Interviewer: The target is a putative quinol monooxygenase from Actinomycetes, possibly just one domain of it: MFALVVRFDLHDLAAATEFDRIVSALVTKIAANERGTLVYATHPVEGDPLARIFYEVYESRTALDVHEAQPWTREFLDNRDKYVRDVRVEFLSDGPAKGLPA

The starting design is a 75-residue minibinder: GFEEVFKEVLKKNVKALPQFLSKKQRKALKELLEKAKSGEEARKAFKELVKKMPGLRGVYLFIKKEAEEKYKAQQ

Predicted complex (target, then binder):
Amino acid sequence: MFALVVRFDLHDLAAATEFDRIVSALVTKIAANERGTLVYATHPVEGDPLARIFYEVYESRTALDVHEAQPWTREFLDNRDKYVRDVRVEFLSDGPAKGLPA
Amino acid sequence: GFEEVFKEVLKKNVKALPQFLSKKQRKALKELLEKAKSGEEARKAFKELVKKMPGLRGVYLFIKKEAEEKYKAQQ
Repeated sequence: MFALVVRFDLHDLAAATEFDRIVSALVTKIAANERGTLVYATHPVEGDPLARIFYEVYESRTALDVHEAQPWTREFLDNRDKYVRDVRVEFLSDGPAKGLPA
Repeated sequence: GFEEVFKEVLKKNVKALPQFLSKKQRKALKELLEKAKSGEEARKAFKELVKKMPGLRGVYLFIKKEAEEKYKAQQ
């Protein structure tokens, strides 16, 4: 599996509203179309209205490449940069888990 | 050696993983790659860049691990 957590810091509340709108559209497409994307979970951060954390799990690095090649992923990338002040990613190794495929 | 493998892996991943970088971070890494004369310079400059842009720490560690695995496979 290929797993990561990414934190987005957004410019302001207006940017956060627009970011959430395009993320909702992206997640809808992922859920409908991406068999190899095992988890794509997006979260506001408690106490920080300008922060979002995504938890993403792909069945393989190839599945991540497939996700990145999709038109809805490319559209998200093209539209989101103006709303995002900073990005902080952590790539994850495997650990004990419940809720992920064995 | 290892440092040249690191530079190669960095160059590949700046192009391949744009969604895990901001526009500013992508620009900074591209400029770093253009200026570095060697893998050693690239890696040293990236360590310094992480101090200025802490969000790049995870990318740095990922590239280092990928480069270590690739270098070991070549031995």

How does it sit?

Designer: Every structure and outcome here is a computed prediction, with no assay behind it. The binder's loop sets Phe20 against the target's Leu4, Leu64, Val89 and Phe91. From helix 2, Gln25 and Arg26 reach target Asp86 and Asp81. From helix 4, Phe62 meets target Phe2 and Phe91, while Glu66 pairs with target Arg61. Each round alters the reference, meaning the best design so far.

Interviewer: What happens with Leu17→Ala and Phe20→His together? Loop residue Leu17 only grazes the target, around Leu64, while Phe20 sits in that hydrophobic patch.

Designer: The calculation disfavors the pair. Ala17 makes little contact, and His20 keeps target Val89 and Phe91 but loses Leu4 and Leu64. Poorer hydrophobic coverage may be responsible, though the swaps can't be judged separately.

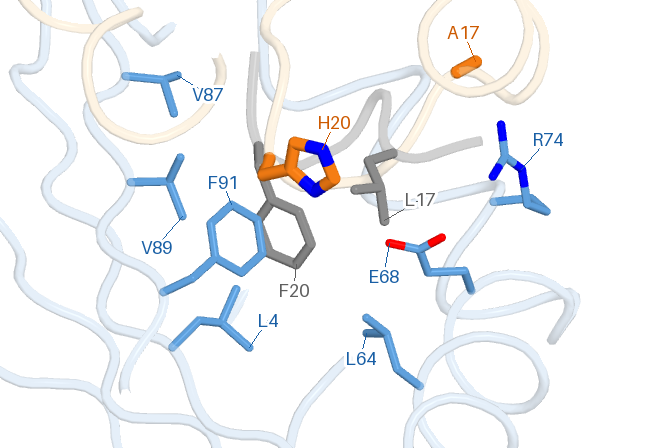
Leu17→Ala and Phe20→His near Leu4, Leu64, Val89 and Phe91, with old side chains gray, new ones orange and target residues blue. Here and below, any dashes link polar atoms that lie close in one sampled model; some don't hold up in repeat predictions, and the text doesn't count them.

Interviewer: And Gly55→Ser? This helix 4 glycine just skims the target strand from Val87 to Val89.

Designer: That is predicted to be helpful, and Ser55 enters the reference. It hydrogen-bonds to target Asp86 and rests against Arg88, so a small polar side chain seems to use space that glycine leaves empty.

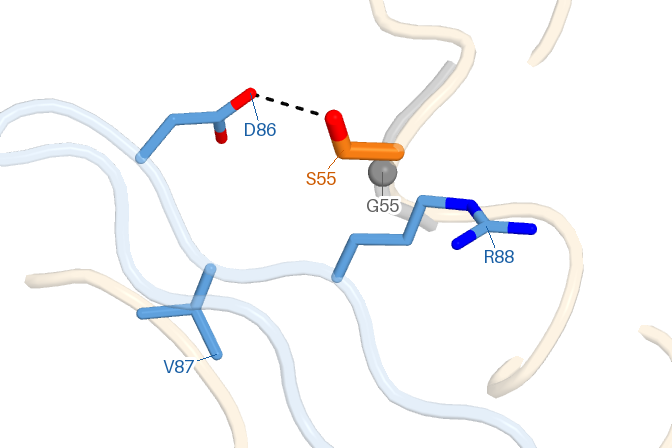
Gly55→Ser with target Asp86, Val87 and Arg88.

Interviewer: What about Ser55→Phe, replacing that serine beside target Asp86 and Arg88?

Designer: The calculation strongly disfavors it. The ring lies against target Asp86, Val87 and Arg88, but the hydrogen bond is gone. It is probably too bulky and nonpolar for this charged spot.

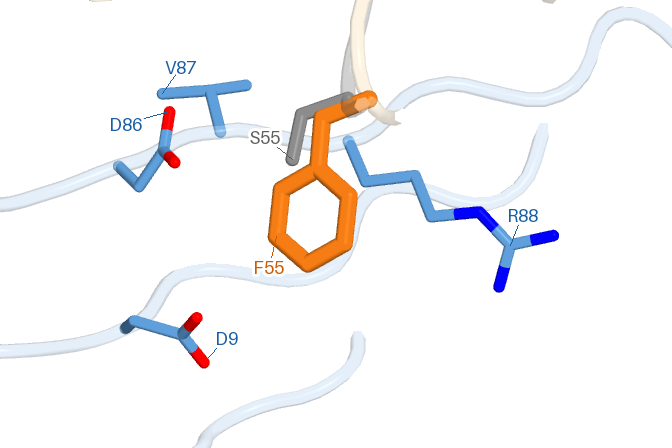
Ser55→Phe with target Asp86, Val87 and Arg88.

Interviewer: How do Asn13→Asp and Lys70→Leu fare together? In the reference, Asn13 on helix 1 only brushes target Arg61, and Lys70 on helix 4 has no lasting target contact.

Designer: The pair is favored, and both carry forward. Asp13 forms a salt bridge with target Arg61, while Leu70 still has no consistent partner. Charge pairing is a plausible explanation, but neither swap can claim the credit alone.

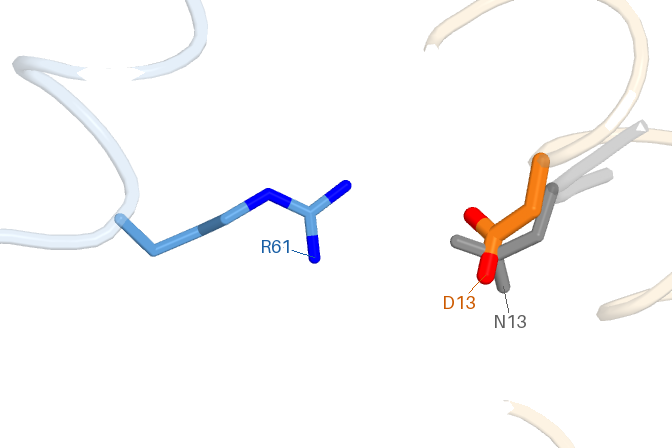
Asn13→Asp with target Arg61.

Interviewer: Take Gly58→Pro, where helix 4 passes lightly over target Val89, Glu90 and Phe91.

Designer: It is predicted to be very harmful. Pro58 touches target Val89, but the binder's Gln25 and Ser55 both lose their hydrogen bonds to Asp86. Proline lacks a backbone NH and may distort the helix.

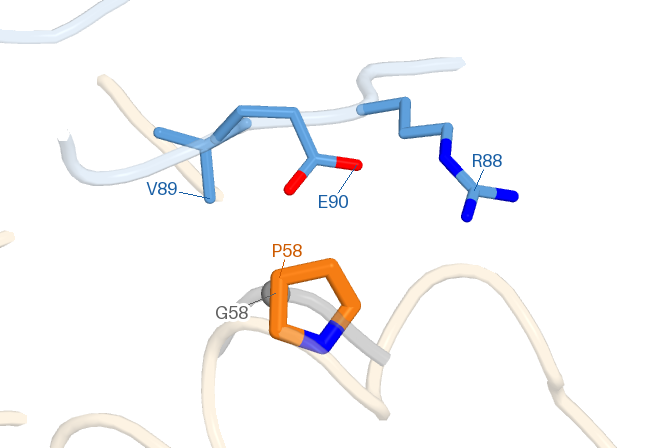
Gly58→Pro with target Arg88, Val89 and Glu90.

Interviewer: Glu66 has a salt bridge to target Arg61. What does Glu66→Tyr do?

Designer: The calculation disfavors it. Tyr66 finds no stable partner, and the binder's Asp13 also loses its bridge to Arg61. The large ring apparently unsettles the polar arrangement around that arginine.

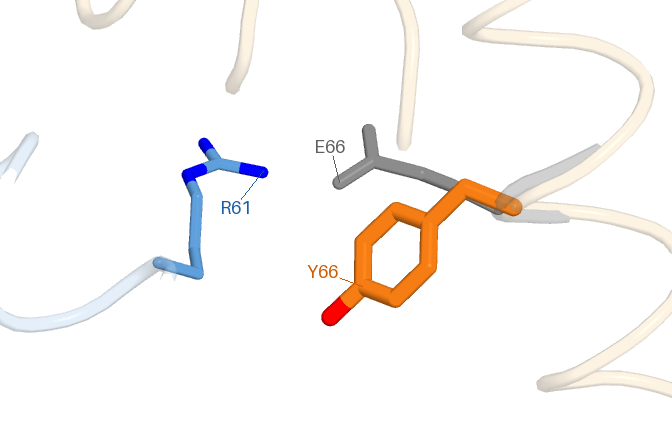
Glu66→Tyr with target Arg61.

Interviewer: And Phe62→Leu, at the contact with target Phe2 and Phe91?

Designer: That is predicted to be harmless, with no real gain, so Phe62 stays. Leucine reaches both target rings, suggesting that a sizeable hydrophobic side chain is enough, aromatic or not.

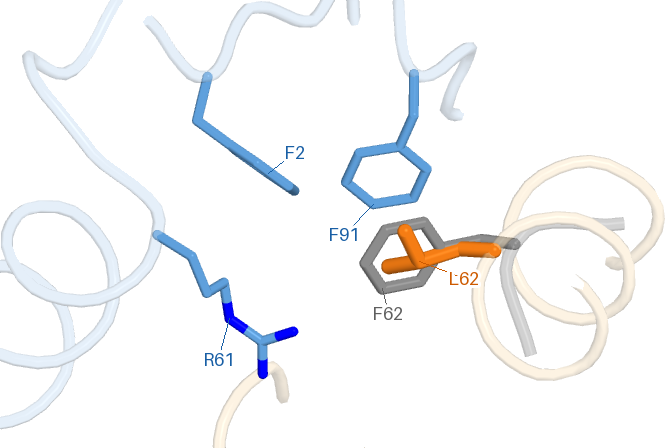
Phe62→Leu with target Phe2, Arg61 and Phe91.

Interviewer: Leu17 now rests against target Leu64. How does Leu17→Trp compare?

Designer: The prediction is that it's harmful. Trp17 lies against target Arg61 and Phe91 instead, the binder's Asp13 loses its salt bridge, and Pro18 leaves target Leu77. The bulky ring may be displacing its neighbors.

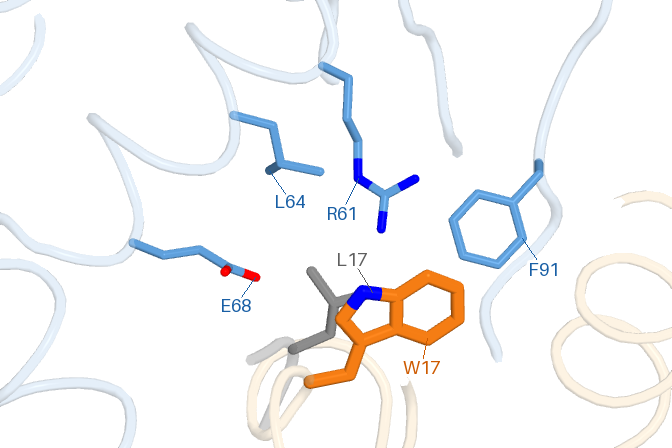
Leu17→Trp with target Arg61, Leu64, Glu68 and Phe91.

Interviewer: Suppose Ser55→Gly and Leu70→Lys restore the starting residues. Ser55 engages target Asp86 and Arg88, while Leu70 has no regular contact.

Designer: The reversal is disfavored by the calculation. Gly55 hardly reaches the strand, and Lys70 stays unengaged. Losing the serine's hydrogen bond would fit its earlier benefit, though position 70 could also contribute.

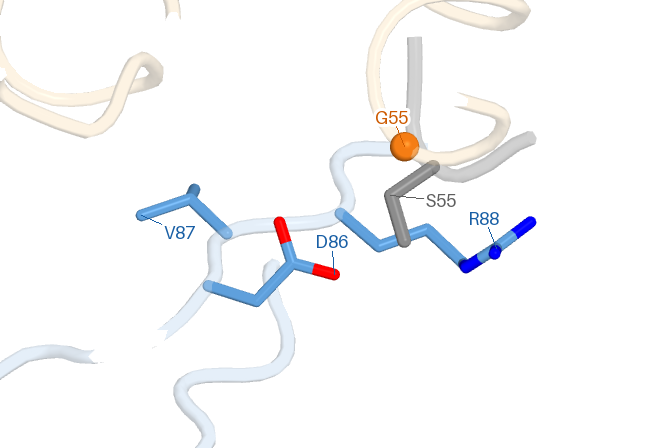
Ser55→Gly with target Asp86, Val87 and Arg88.

Interviewer: What of Leu21→Trp? This loop residue hydrogen-bonds to target Arg80 through its backbone.

Designer: The predicted harm is large. The backbone bond survives, but the binder's Arg26 loses its salt bridge to target Asp81, and Leu17 comes away from Leu64. Accommodating tryptophan probably shifts the loop and the adjoining helix.

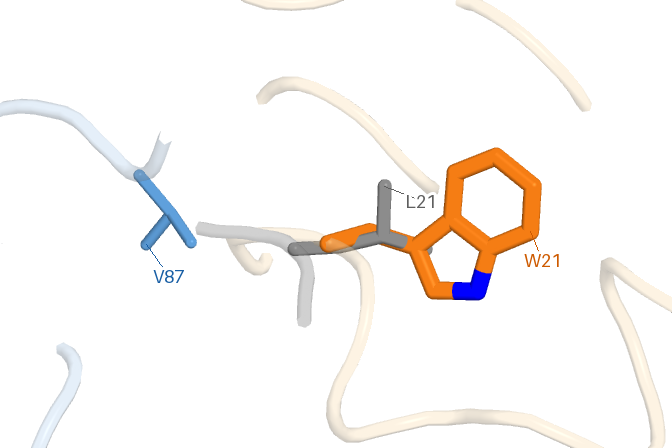
Leu21→Trp with target Val87.

Interviewer: How about Glu66→Gln, again at the salt bridge with target Arg61?

Designer: The calculation is essentially indifferent, and Glu66 remains. Gln66 hydrogen-bonds to the same arginine. Taken with the tyrosine result, this suggests that keeping a polar link matters more than the charge itself.

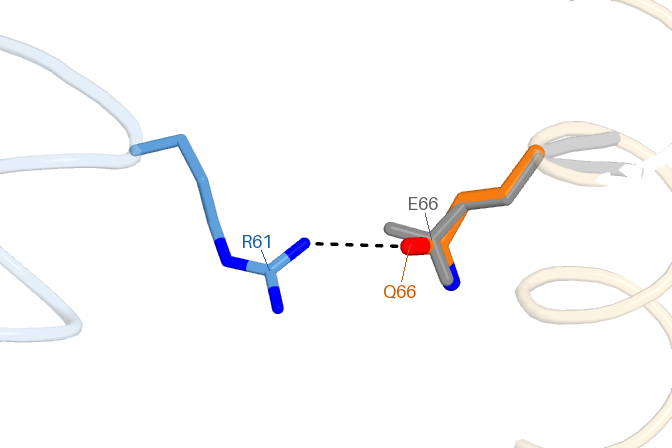
Glu66→Gln with target Arg61.

Interviewer: And Phe20→Gln on its own, amid target Leu4, Leu64, Val89 and Phe91?

Designer: It is heavily disfavored. Gln20 keeps target Leu4 and Val89 and gains a hydrogen bond to Glu68, but gives up Leu64 and Phe91. That bond seems a poor trade for filling a hydrophobic patch, in line with the round containing histidine.

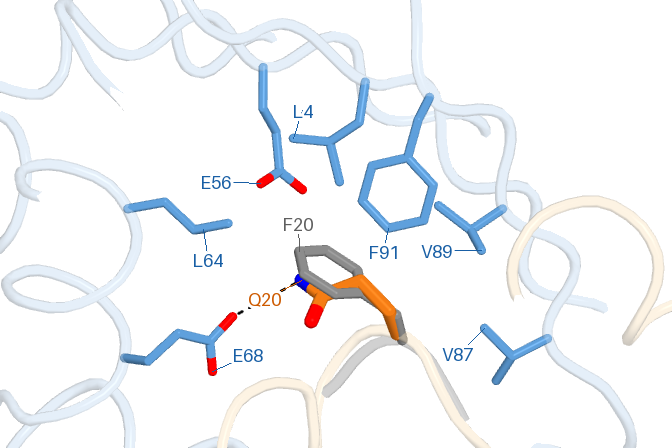
Phe20→Gln with target Leu4, Leu64, Glu68, Val89 and Phe91.

Interviewer: Where does Phe62→Thr land, against target Phe2 and Phe91?

Designer: It is predicted to be very harmful. Thr62 retains only target Phe91, and the binder's Asp13, Leu17 and Pro18 lose contacts too. Unlike leucine, threonine is likely too short and polar to span both rings.

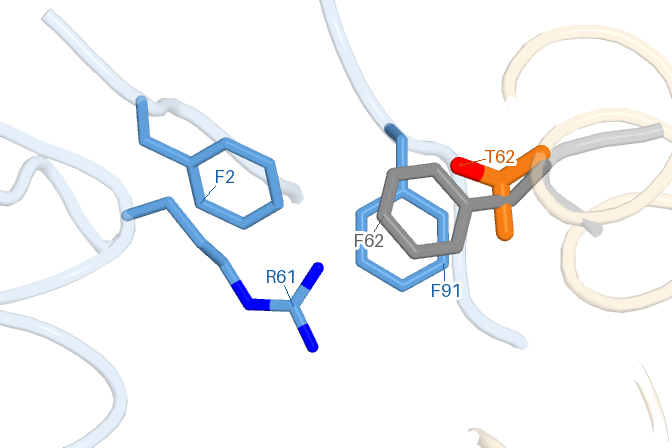
Phe62→Thr with target Phe2, Arg61 and Phe91.

Interviewer: Gln25 hydrogen-bonds to target Asp86 and the backbone of Val87. What follows from Gln25→Leu?

Designer: The calculation disfavors it by a wide margin. Leucine's side chain can't make either bond and scarcely meets those residues. Contacts from the binder's Asp13, Leu17 and Pro18 also disappear, so Gln25 may help position the whole binder.

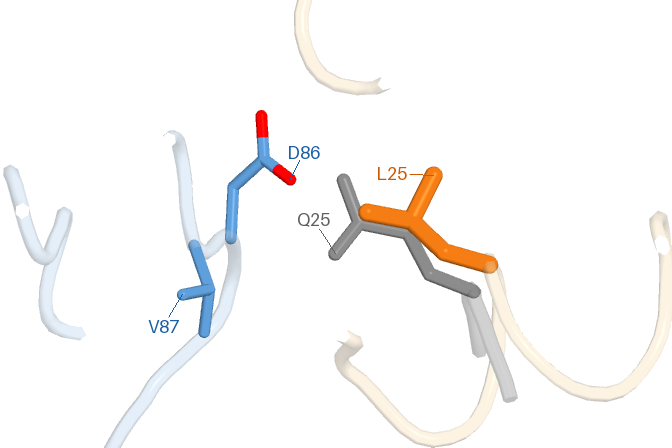
Gln25→Leu with target Asp86 and Val87.

Interviewer: Consider Val59→Phe. This helix 4 valine makes only glancing contact with target Val89.

Designer: The calculation favors it, and Phe59 joins the reference. The ring settles against target Val89, presumably covering hydrophobic surface that the shorter valine can hardly reach.

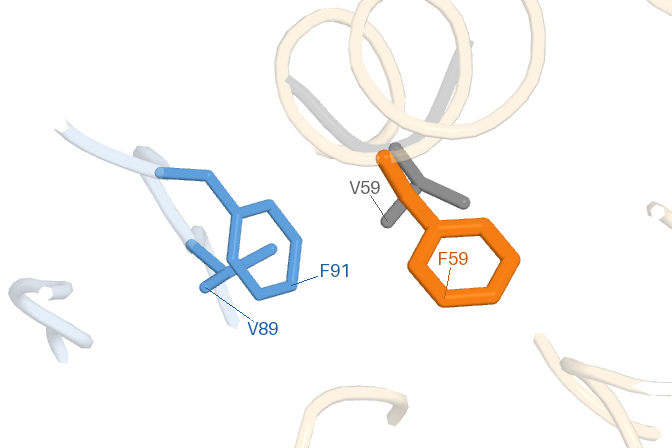
Val59→Phe with target Val89 and Phe91.

Interviewer: And Ser22→Gln? That loop serine sits at the fringe of target Arg80, Asp86 and Val87.

Designer: It is predicted to be harmful. Gln22 gains a hydrogen bond to target Asp86 and leans on Val87, so the contacts don't explain the result.

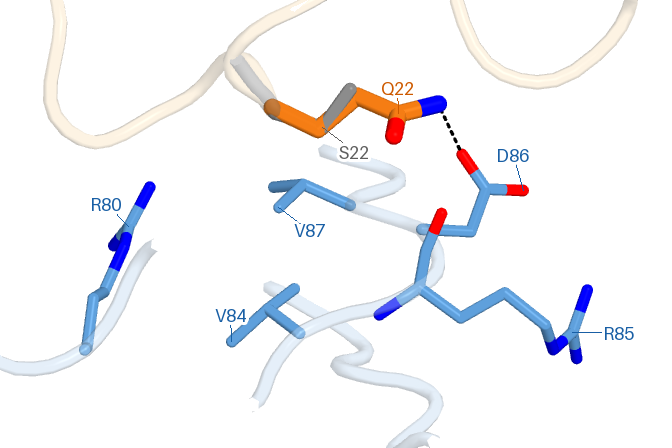
Ser22→Gln with target Arg80, Asp86 and Val87.

Interviewer: What about Lys23→Gln, where helix 2 lies against target Asp81?

Designer: That comes out as harmless but no better, so Lys23 stays. Glutamine lies against Asp81 too, which suggests this contact doesn't depend on a positive charge.

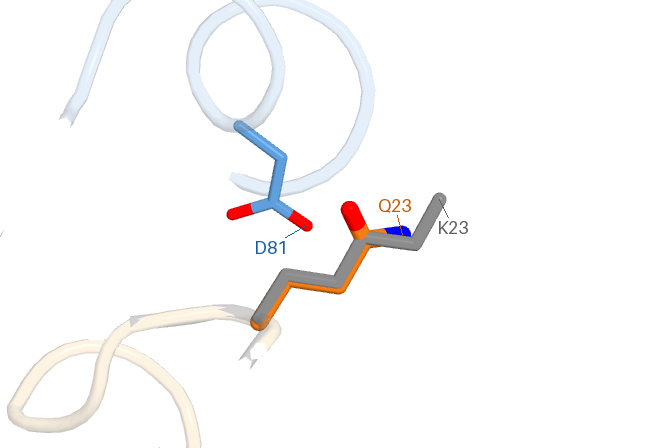
Lys23→Gln with target Asp81.

Interviewer: How do Pro18→Asp and Gln25→Arg do together? Pro18 rests on target Leu77, and Gln25 bonds to Asp86 and the Val87 backbone.

Designer: The pair is strongly disfavored. Asp18 gains a salt bridge to target Arg74 and a backbone hydrogen bond to Glu68, but it leaves Leu77 and sits near Glu68's like charge. Arg25 bridges to target Asp86 but loses the Val87 bond. The new charge pairs apparently can't replace the lost fit, though either swap could be responsible.

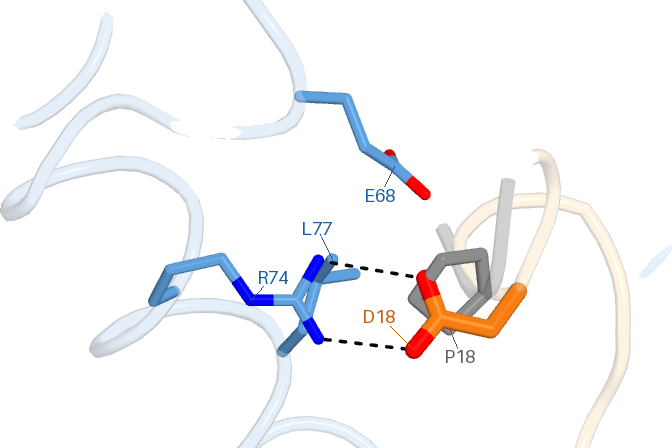
Pro18→Asp with target Glu68, Arg74 and Leu77.

Interviewer: Which design comes out best overall?

Designer: The one carrying Asn13→Asp, Gly55→Ser, Val59→Phe and Lys70→Leu. The calculation favors it greatly over the start and is confident of its interface. Its sequence is: GFEEVFKEVLKKDVKALPQFLSKKQRKALKELLEKAKSGEEARKAFKELVKKMPSLRGFYLFIKKEAEELYKAQQ

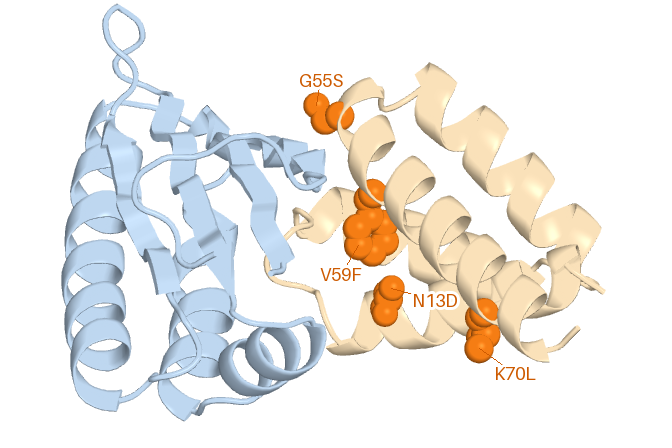
The final complex, with the target pale blue, the binder pale orange and side chains that differ from the start as orange spheres.

Interviewer: So what does this target want from a binder?

Designer: The predictions favor a well-filled hydrophobic center. That means phenylalanine at binder position 20 for target Leu4, Val6, Leu64, Val89 and Phe91, phenylalanine at 59 over Val89, and phenylalanine or leucine at 62 across Phe2 and Phe91.

Around it, they favor well-placed hydrogen bonds: Gln25 to target Asp86 and the Val87 backbone, a small Ser55 to Asp86, and glutamate or glutamine at 66 to Arg61. Asp13 also appears to suit that arginine, although its benefit is seen only alongside Leu70. Binder position 23 accepts lysine or glutamine.

They argue against polar replacements at binder positions 20 and 62, leucine at 25, proline at 58, glutamine at 22, and bulky rings at 17, 21, 55 and 66. An added contact is no guarantee of better predicted binding, especially when it costs the contacts around it.